Researcher: How does a small helical binder grip a site that mixes acidic side chains and arginines with methionines and tyrosines? The target is a bacterial DUF433 domain-containing protein, and the binder has 84 residues.

Target: MATAGEADLSRITVVPGQRSGQPCIRGLRVTVWDVLDMLASGMTEDEILRDYPYLEKADFPAVYAYASQTGRERILR

Starting binder: SKFMLKAAEKFLKLGKEFAPKVPKEFAEKALKDIRELVEHVKKGKISEKGFKFAVIDIKSIFKENFGEEALKAFEKLVKELEAQ

Computed backbone of the complex, before any changes:
């Protein structure tokens, strides 16, 4: 398990009226789901950072932690 | 690419067509965001894969600031562009 990334969930923001209230990154319009979909499409984290340079390396562990927590909560309910 | 720039410019044109129909602050916010995409594409700073996800954001901008009629017009425009 990599220890270089920090899962700082405070990086995940929800702003009413922005992206239909979806979880976004640090108030930016990029959603958690956008990042996951980019990765699923075959983009690497570095490629994502090149296309969206206002994102940061540390955003990715926060995305993963958020998605993992959210997915577990839905399954348990 | 020339296709991405053509698409981004058409999104901006469509936004400008809906701008008079909504309160000024919604129009200004939406057009600012769309202009930023156009500039990003012009500077060659976005890949085709990244652009696809930026289009999803623009779709949301149309819904948030111009409403459902504009969203449907945007979706029609995207389909027309994809057919070319």
């Amino acid at each position: 398990m990599a220890t270089a990334g920090e899962a700082d969930l405070s990086r995940i923001t929800v702003v009413p009226g922005q992206r239909s209230g979806q979880p976004c990154i640090r108030g930016l319009r990029v959603t958690v789901w956008d990042v996951l979909d980019m990765l699923a499409s075959g983009m690497t984290e570095d490629e994502i950072l090149r296309d969206y340079p206002y994102l940061e390396k540390a955003d990715f562990p926060a995305v993963y932690a958020y998605a993992s927590q959210t997915g577990r909560e839905r399954i348990l309910r | 690419s020339k296709f991405m720039l053509k698409a981004a410019e058409k999104f901006l044109k469509l936004g400008k067509e809906f701008a008079p129909k909504v309160p000024k602050e919604f129009a200004e916010k939406a057009l600012k965001d769309i202009r930023e995409l156009v500039e990003h594409v012009k500077k060659g700073k976005i890949s085709e894969k990244g652009f696809k996800f930026a289009v999803i954001d623009i779709k949301s901008i149309f819904k948030e600031n111009f409403g459902e009629e504009a969203l449907k017009a945007f979706e029609k425009l995207v389909k027309e562009l994809e057919a070319q």

Modeller: It has to match both kinds of charge while covering nonpolar surface. The starting binder uses mainly helix 3 and the loop before it, reaching from target D51 and Y52 to target R19 and R29. All structures and binding outcomes here are computed, not measured. Each step modifies the best design so far, called the template.

Researcher: What happens with K45R and S47R in the binder's loop, plus K49R in helix 3?

Modeller: Predicted binding is much weaker, and no reliable complex emerges. Binder S47 hydrogen-bonds to target D51 through both backbone and side chain, binder K49 bonds to the backbone of target S41, and binder K45 only grazes the site. Arginine may crowd the serine's position, but the three effects cannot be separated.

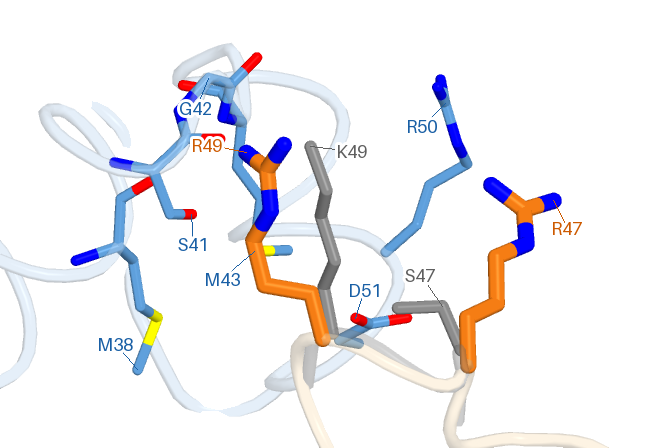
K49R and S47R overlaid on the earlier pose, with old side chains gray, new ones orange and target residues, including S41, M43 and D51, blue. Each close-up shows one of several predicted models, with close polar atoms joined by dashes; the text follows the consensus of the predictions, so the two can differ.

Researcher: And F53L, in helix 3?

Modeller: That makes predicted binding much weaker. The binder's phenylalanine lies against target D37 and M38, whereas the leucine variant has no dependable placement. Leucine is also nonpolar, so the broad, flat ring probably matters.

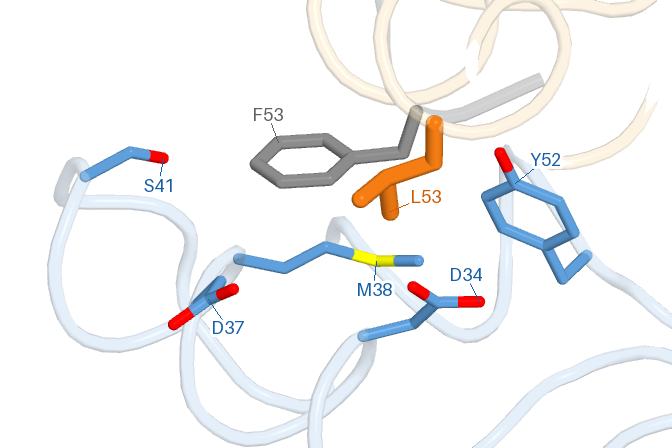
F53L overlaid on the earlier pose, near target D34, D37 and M38.

Researcher: What does I46K do in the loop?

Modeller: Binding is predicted to be weaker. Isoleucine rests against target D51, while lysine hydrogen-bonds to that residue's backbone. Binder S60 gains a bond to target R29, but binder G50 loses its backbone bonds to target D51 and Y52, and binder A54 loses its own to Y52. Those losses seem to outweigh the gains.

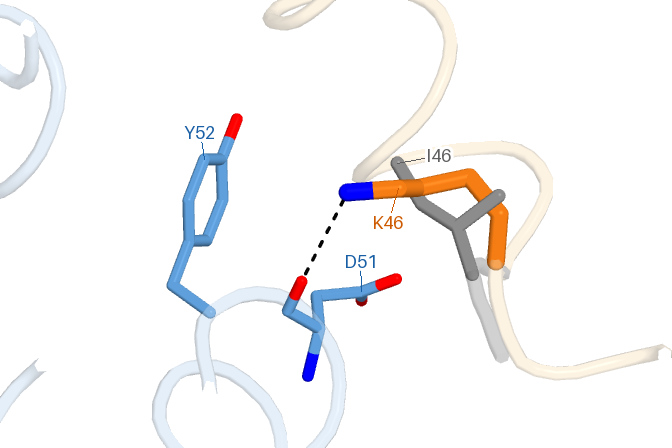
I46K beside target D51 and Y52.

Researcher: How about G50W, early in helix 3?

Modeller: Much weaker binding is predicted, without a credible bound arrangement. Having no side chain, binder G50 can bring its backbone close to target D51 and Y52 for hydrogen bonding. A bulky indole probably blocks that approach.

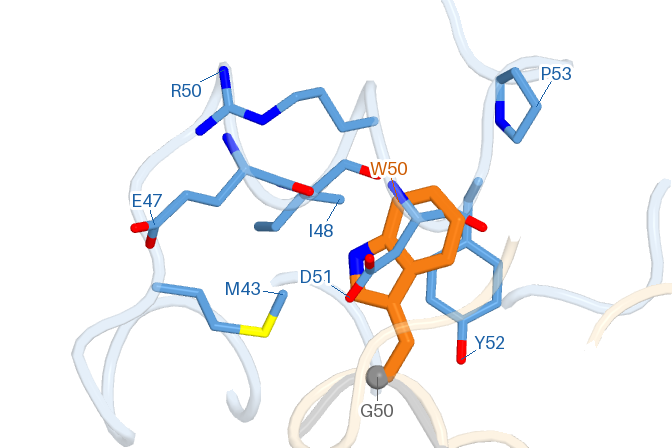
G50W overlaid on the earlier pose, among target M43, D51 and Y52.

Researcher: The next step combines H40K in helix 2 with A54L and I56Y in helix 3.

Modeller: Predicted binding is far weaker, and the new contacts are uncertain. In the template, binder H40 bonds to the backbone of target D51, the backbone of binder A54 bonds to target Y52, and binder I56 skims target R19 and D34. Added bulk could push helix 3 away, though no single substitution can be blamed.

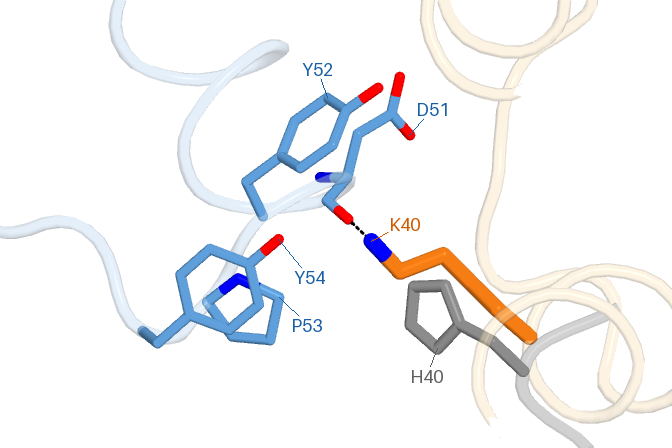
H40K near target D51, Y52, P53 and Y54.

Researcher: What about K49I, G50S and D57M, all in helix 3?

Modeller: Together they give weaker predicted binding. Binder I49 touches target S41 and M43 without lysine's hydrogen bond, and binder S50 still bonds to target D51 and Y52. Binder M57 lies against target V30 and Y52, giving up aspartate's salt bridges to target R19 and R29. Binder I46 also leaves target D51. New polar contacts from binder D33, S60 and E64 apparently fail to compensate, but the individual costs are unknown.

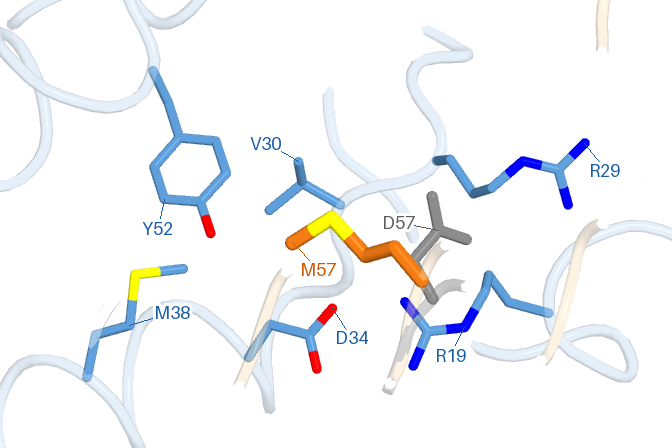
D57M with target R19, R29, V30 and Y52.

Researcher: And K49N by itself?

Modeller: Predicted binding is weaker. Asparagine keeps contact with target M43 but loses the hydrogen bond to the backbone of target S41. Although its amide can donate such a bond, it probably lacks lysine's reach.

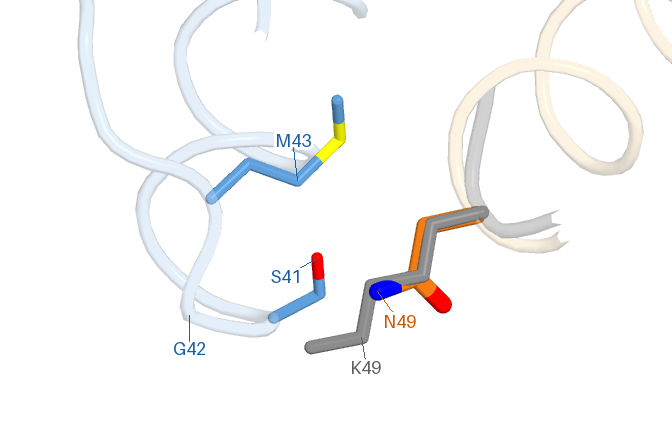
K49N beside target S41, G42 and M43.

Researcher: What comes of G50L?

Modeller: The prediction is much weaker binding, with no settled position on the target. Like tryptophan, leucine probably keeps the binder's backbone from reaching target D51 and Y52. The starting design remains the template.

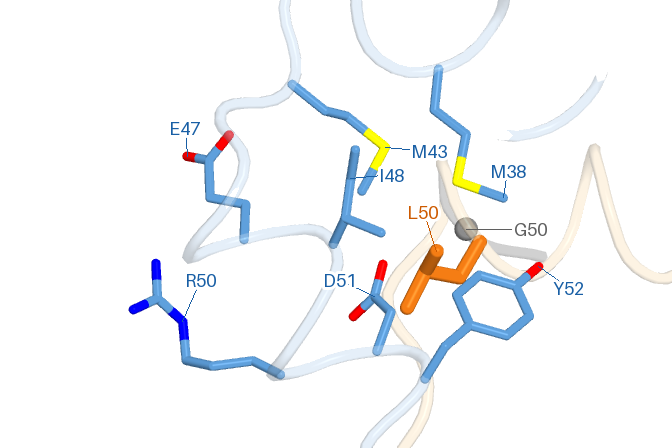
G50L overlaid on the earlier pose, near target M38, D51 and Y52.

Researcher: How does L37Y in helix 2 fare?

Modeller: Predicted binding is stronger, and this becomes the template. Leucine has no consistent target contact, while tyrosine just reaches target Y52 and Y54. The larger ring may fill space at the interface's edge. However, binder G50 loses its backbone bond to target D51, so the contacts do not fully explain the gain.

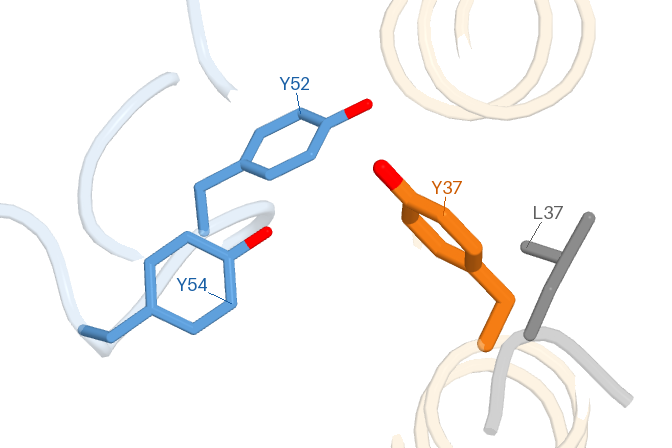
L37Y beside target Y52 and Y54.

Researcher: What about H40Q, on the same helix?

Modeller: It gives stronger predicted binding and joins L37Y in the template. Glutamine keeps histidine's hydrogen bond to the backbone of target D51, while dropping the contact that histidine by now makes with target P53. A flexible amide might form that bond with less strain, but no added contact accounts for the result.

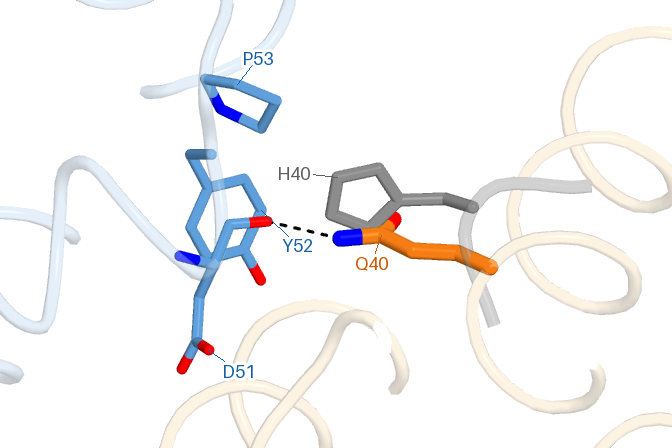
H40Q with target D51, Y52 and P53.

Researcher: Then Q40N, K49L and E64Q together?

Modeller: Binding is predicted to be far weaker, with no trustworthy complex. Binder Q40 and K49 ordinarily bond to the target backbone at D51 and S41. Binder E64, late in helix 3, touches target G17 and Q18, bonds to the backbone of target R19 and forms a salt bridge with target R29. This step shortens one donor, removes another and neutralizes the acid, and any of these could matter.

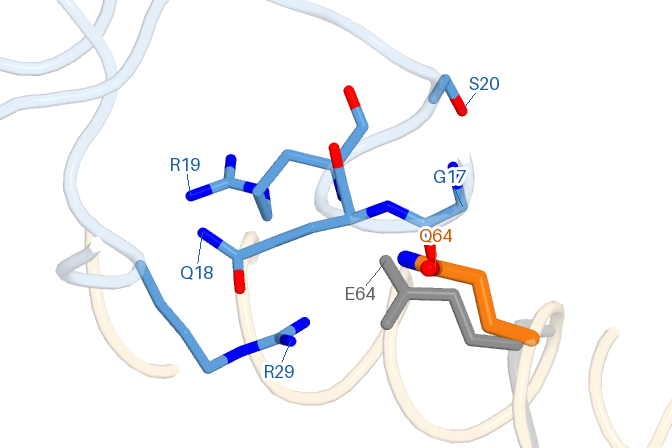
E64Q from the combined variant, overlaid on the earlier pose near target Q18, R19 and R29.

Researcher: What does E64Q do alone?

Modeller: It is enough to make predicted binding much weaker, again leaving the placement unresolved. Glutamine has nearly glutamate's shape but cannot form the salt bridge to target R29, which suggests that the charge is important. The separate effects of Q40N and K49L remain unknown.

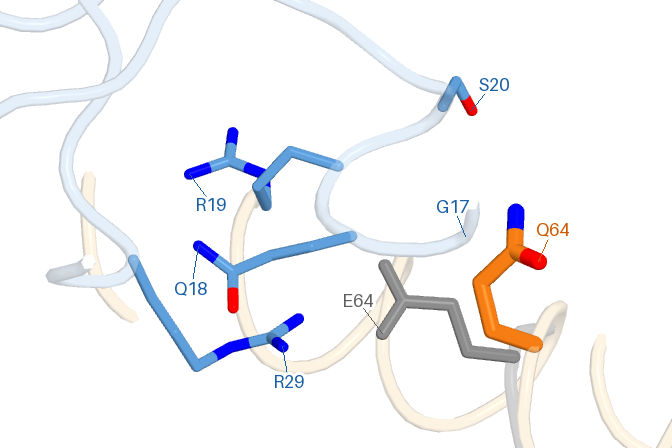
E64Q alone, overlaid on the earlier pose near target Q18, R19 and R29.

Researcher: And F53Y?

Modeller: Weaker binding is predicted. The ring stays against target D37 and M38 and gains a hydrogen bond to the backbone of D37, but loses the template's contact with target D34. The hydroxyl may shift the ring, or cost more to strip of water than its bond repays.

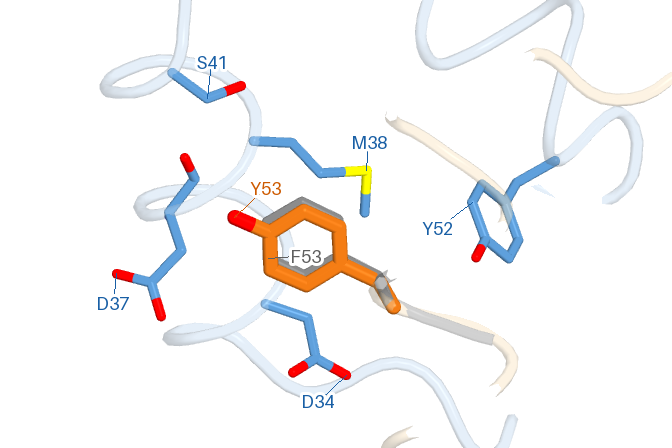
F53Y beside target D34, D37 and M38.

Researcher: What happens with E64W?

Modeller: Predicted binding becomes much weaker, and the binder cannot be placed reliably. Tryptophan offers no negative charge to target R29, and it may also crowd the target loop around Q18 and R19, where glutamate fits.

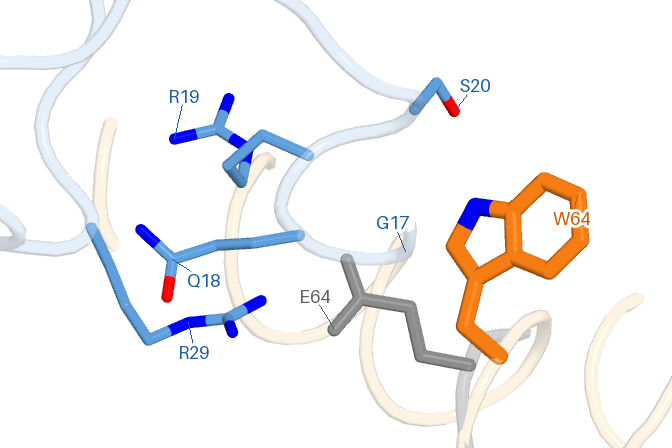
E64W overlaid on the earlier pose, with target G17, Q18, R19 and R29.

Researcher: How about F53R, A54S and E64R along helix 3?

Modeller: That combination has far weaker predicted binding and no clear bound structure. It removes the ring lying on target M38, adds a hydroxyl near target Y52 and replaces the acidic partner of target R29 with a positive charge. Repulsion is plausible, though this step does not isolate it.

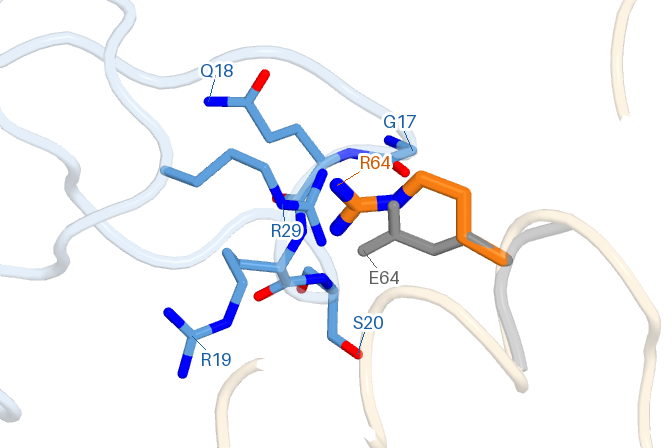
E64R overlaid on the earlier pose, near target R19 and R29.

Researcher: Back in the loop, what does I46H do?

Modeller: Binding is predicted to be much weaker. Where isoleucine leans on target D51, histidine meets target Y52 and bonds to D51 through its backbone. Binder Q40, K49 and G50 lose hydrogen bonds to target D51, S41 and Y52, respectively. Gains elsewhere, including a salt bridge from binder D33 to target R29, appear insufficient. As with lysine, a polar replacement seems to disturb the neighboring bonds.

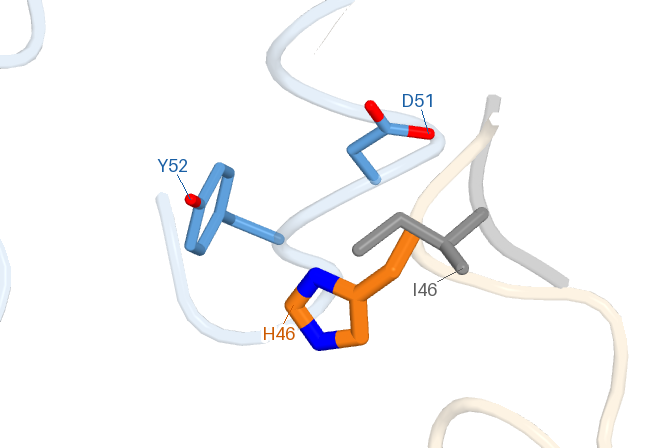
I46H beside target D51 and Y52.

Researcher: And S60T, in helix 3?

Modeller: Predicted binding is far weaker, with no convincing complex. Binder S60 only brushes target R19 and R29, so its contacts offer little explanation. Threonine's branched side chain might crowd those arginines or sit poorly in the helix.

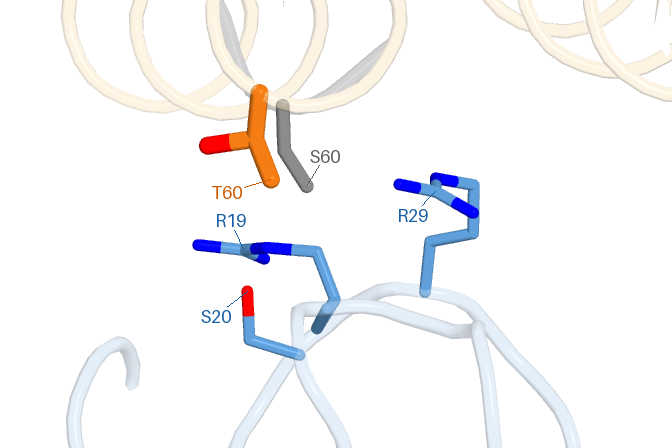
S60T near target R19, S20 and R29.

Researcher: What does G50L do on the current template?

Modeller: Once more, predicted binding is much weaker and the placement uncertain. In this template, the backbone of binder G50 bonds to both target D51 and Y52. The two helix 2 substitutions apparently make no room for leucine.

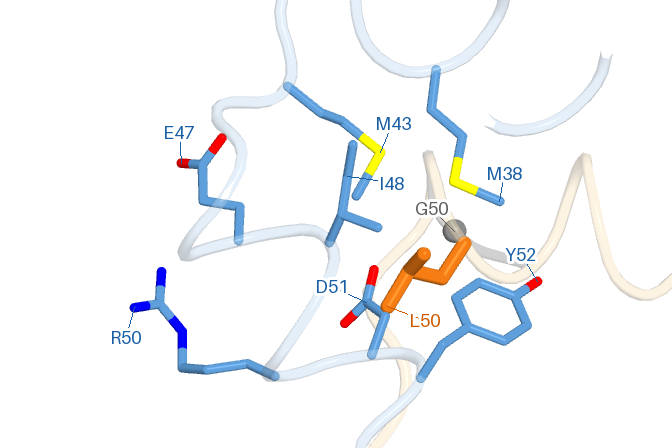
G50L overlaid on the preceding template's pose, near target M43, D51 and Y52.

Researcher: What about E36K in helix 2, I46M in the loop and V55I in helix 3?

Modeller: Stronger binding is predicted, and all three enter the template. Binder M46 keeps isoleucine's contact with target D51 and also reaches target Y52. Binder D33, Y37 and Q40 settle against target R29, Y52 and P53, respectively. Flexible, nonpolar methionine may fit better, but it cannot take sole credit. Binder positions 36 and 55 have no persistent target contact before or after, yet could affect how the helices sit.

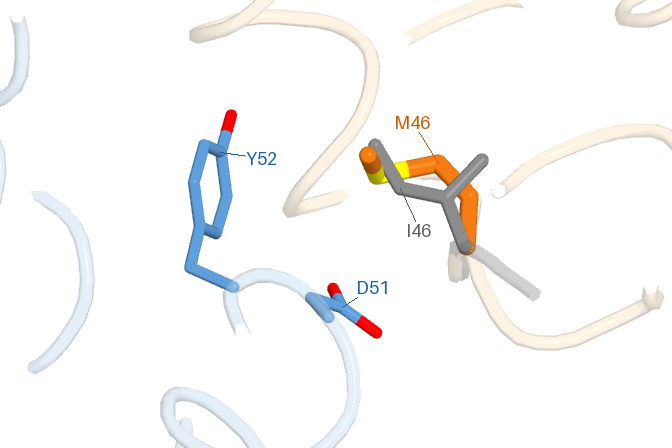
I46M beside target D51 and Y52.

Researcher: Which design is best overall?

Modeller: That one, carrying E36K, L37Y, H40Q, I46M and V55I. Its predicted binding is much stronger than the starting design's, and its interface is modelled with confidence.

Final binder: SKFMLKAAEKFLKLGKEFAPKVPKEFAEKALKDIRKYVEQVKKGKMSEKGFKFAIIDIKSIFKENFGEEALKAFEKLVKELEAQ

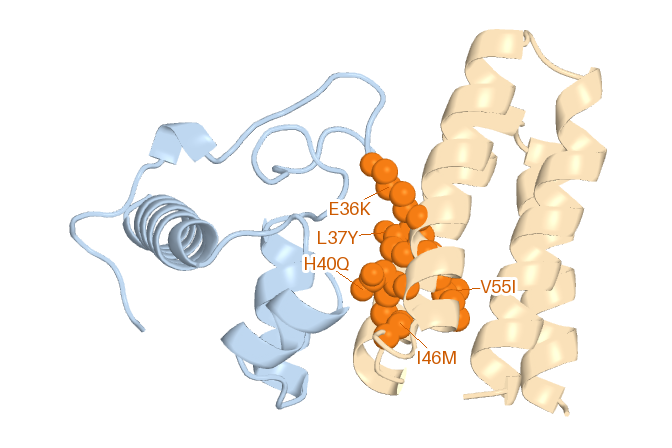
The final complex, with the target pale blue, the binder pale orange and side chains that differ from the start as orange spheres.

Researcher: So what does this target want from a binder?

Modeller: The predictions favor acids facing target R19 and R29. The evidence is clearest for binder E64, since binder D57 changes only alongside other residues. Against target D34, D37 and M38, they favor phenylalanine at binder position 53 over leucine or tyrosine.

Around target D51 and Y52, they favor a close approach, with small binder residues S47, G50 and A54 making backbone hydrogen bonds. Longer donors, binder Q40 and K49, reach the target's backbone. Tyrosine at binder position 37 and a nonpolar residue at 46, methionine in the best design, complete the packing around target Y52.

The binder changes to avoid, according to these predictions, are bulk at 50, loss of the acid at 64, lysine or histidine at 46, asparagine at 49 and threonine at 60. A new hydrogen bond is no guarantee of stronger predicted binding when existing contacts are lost along with it.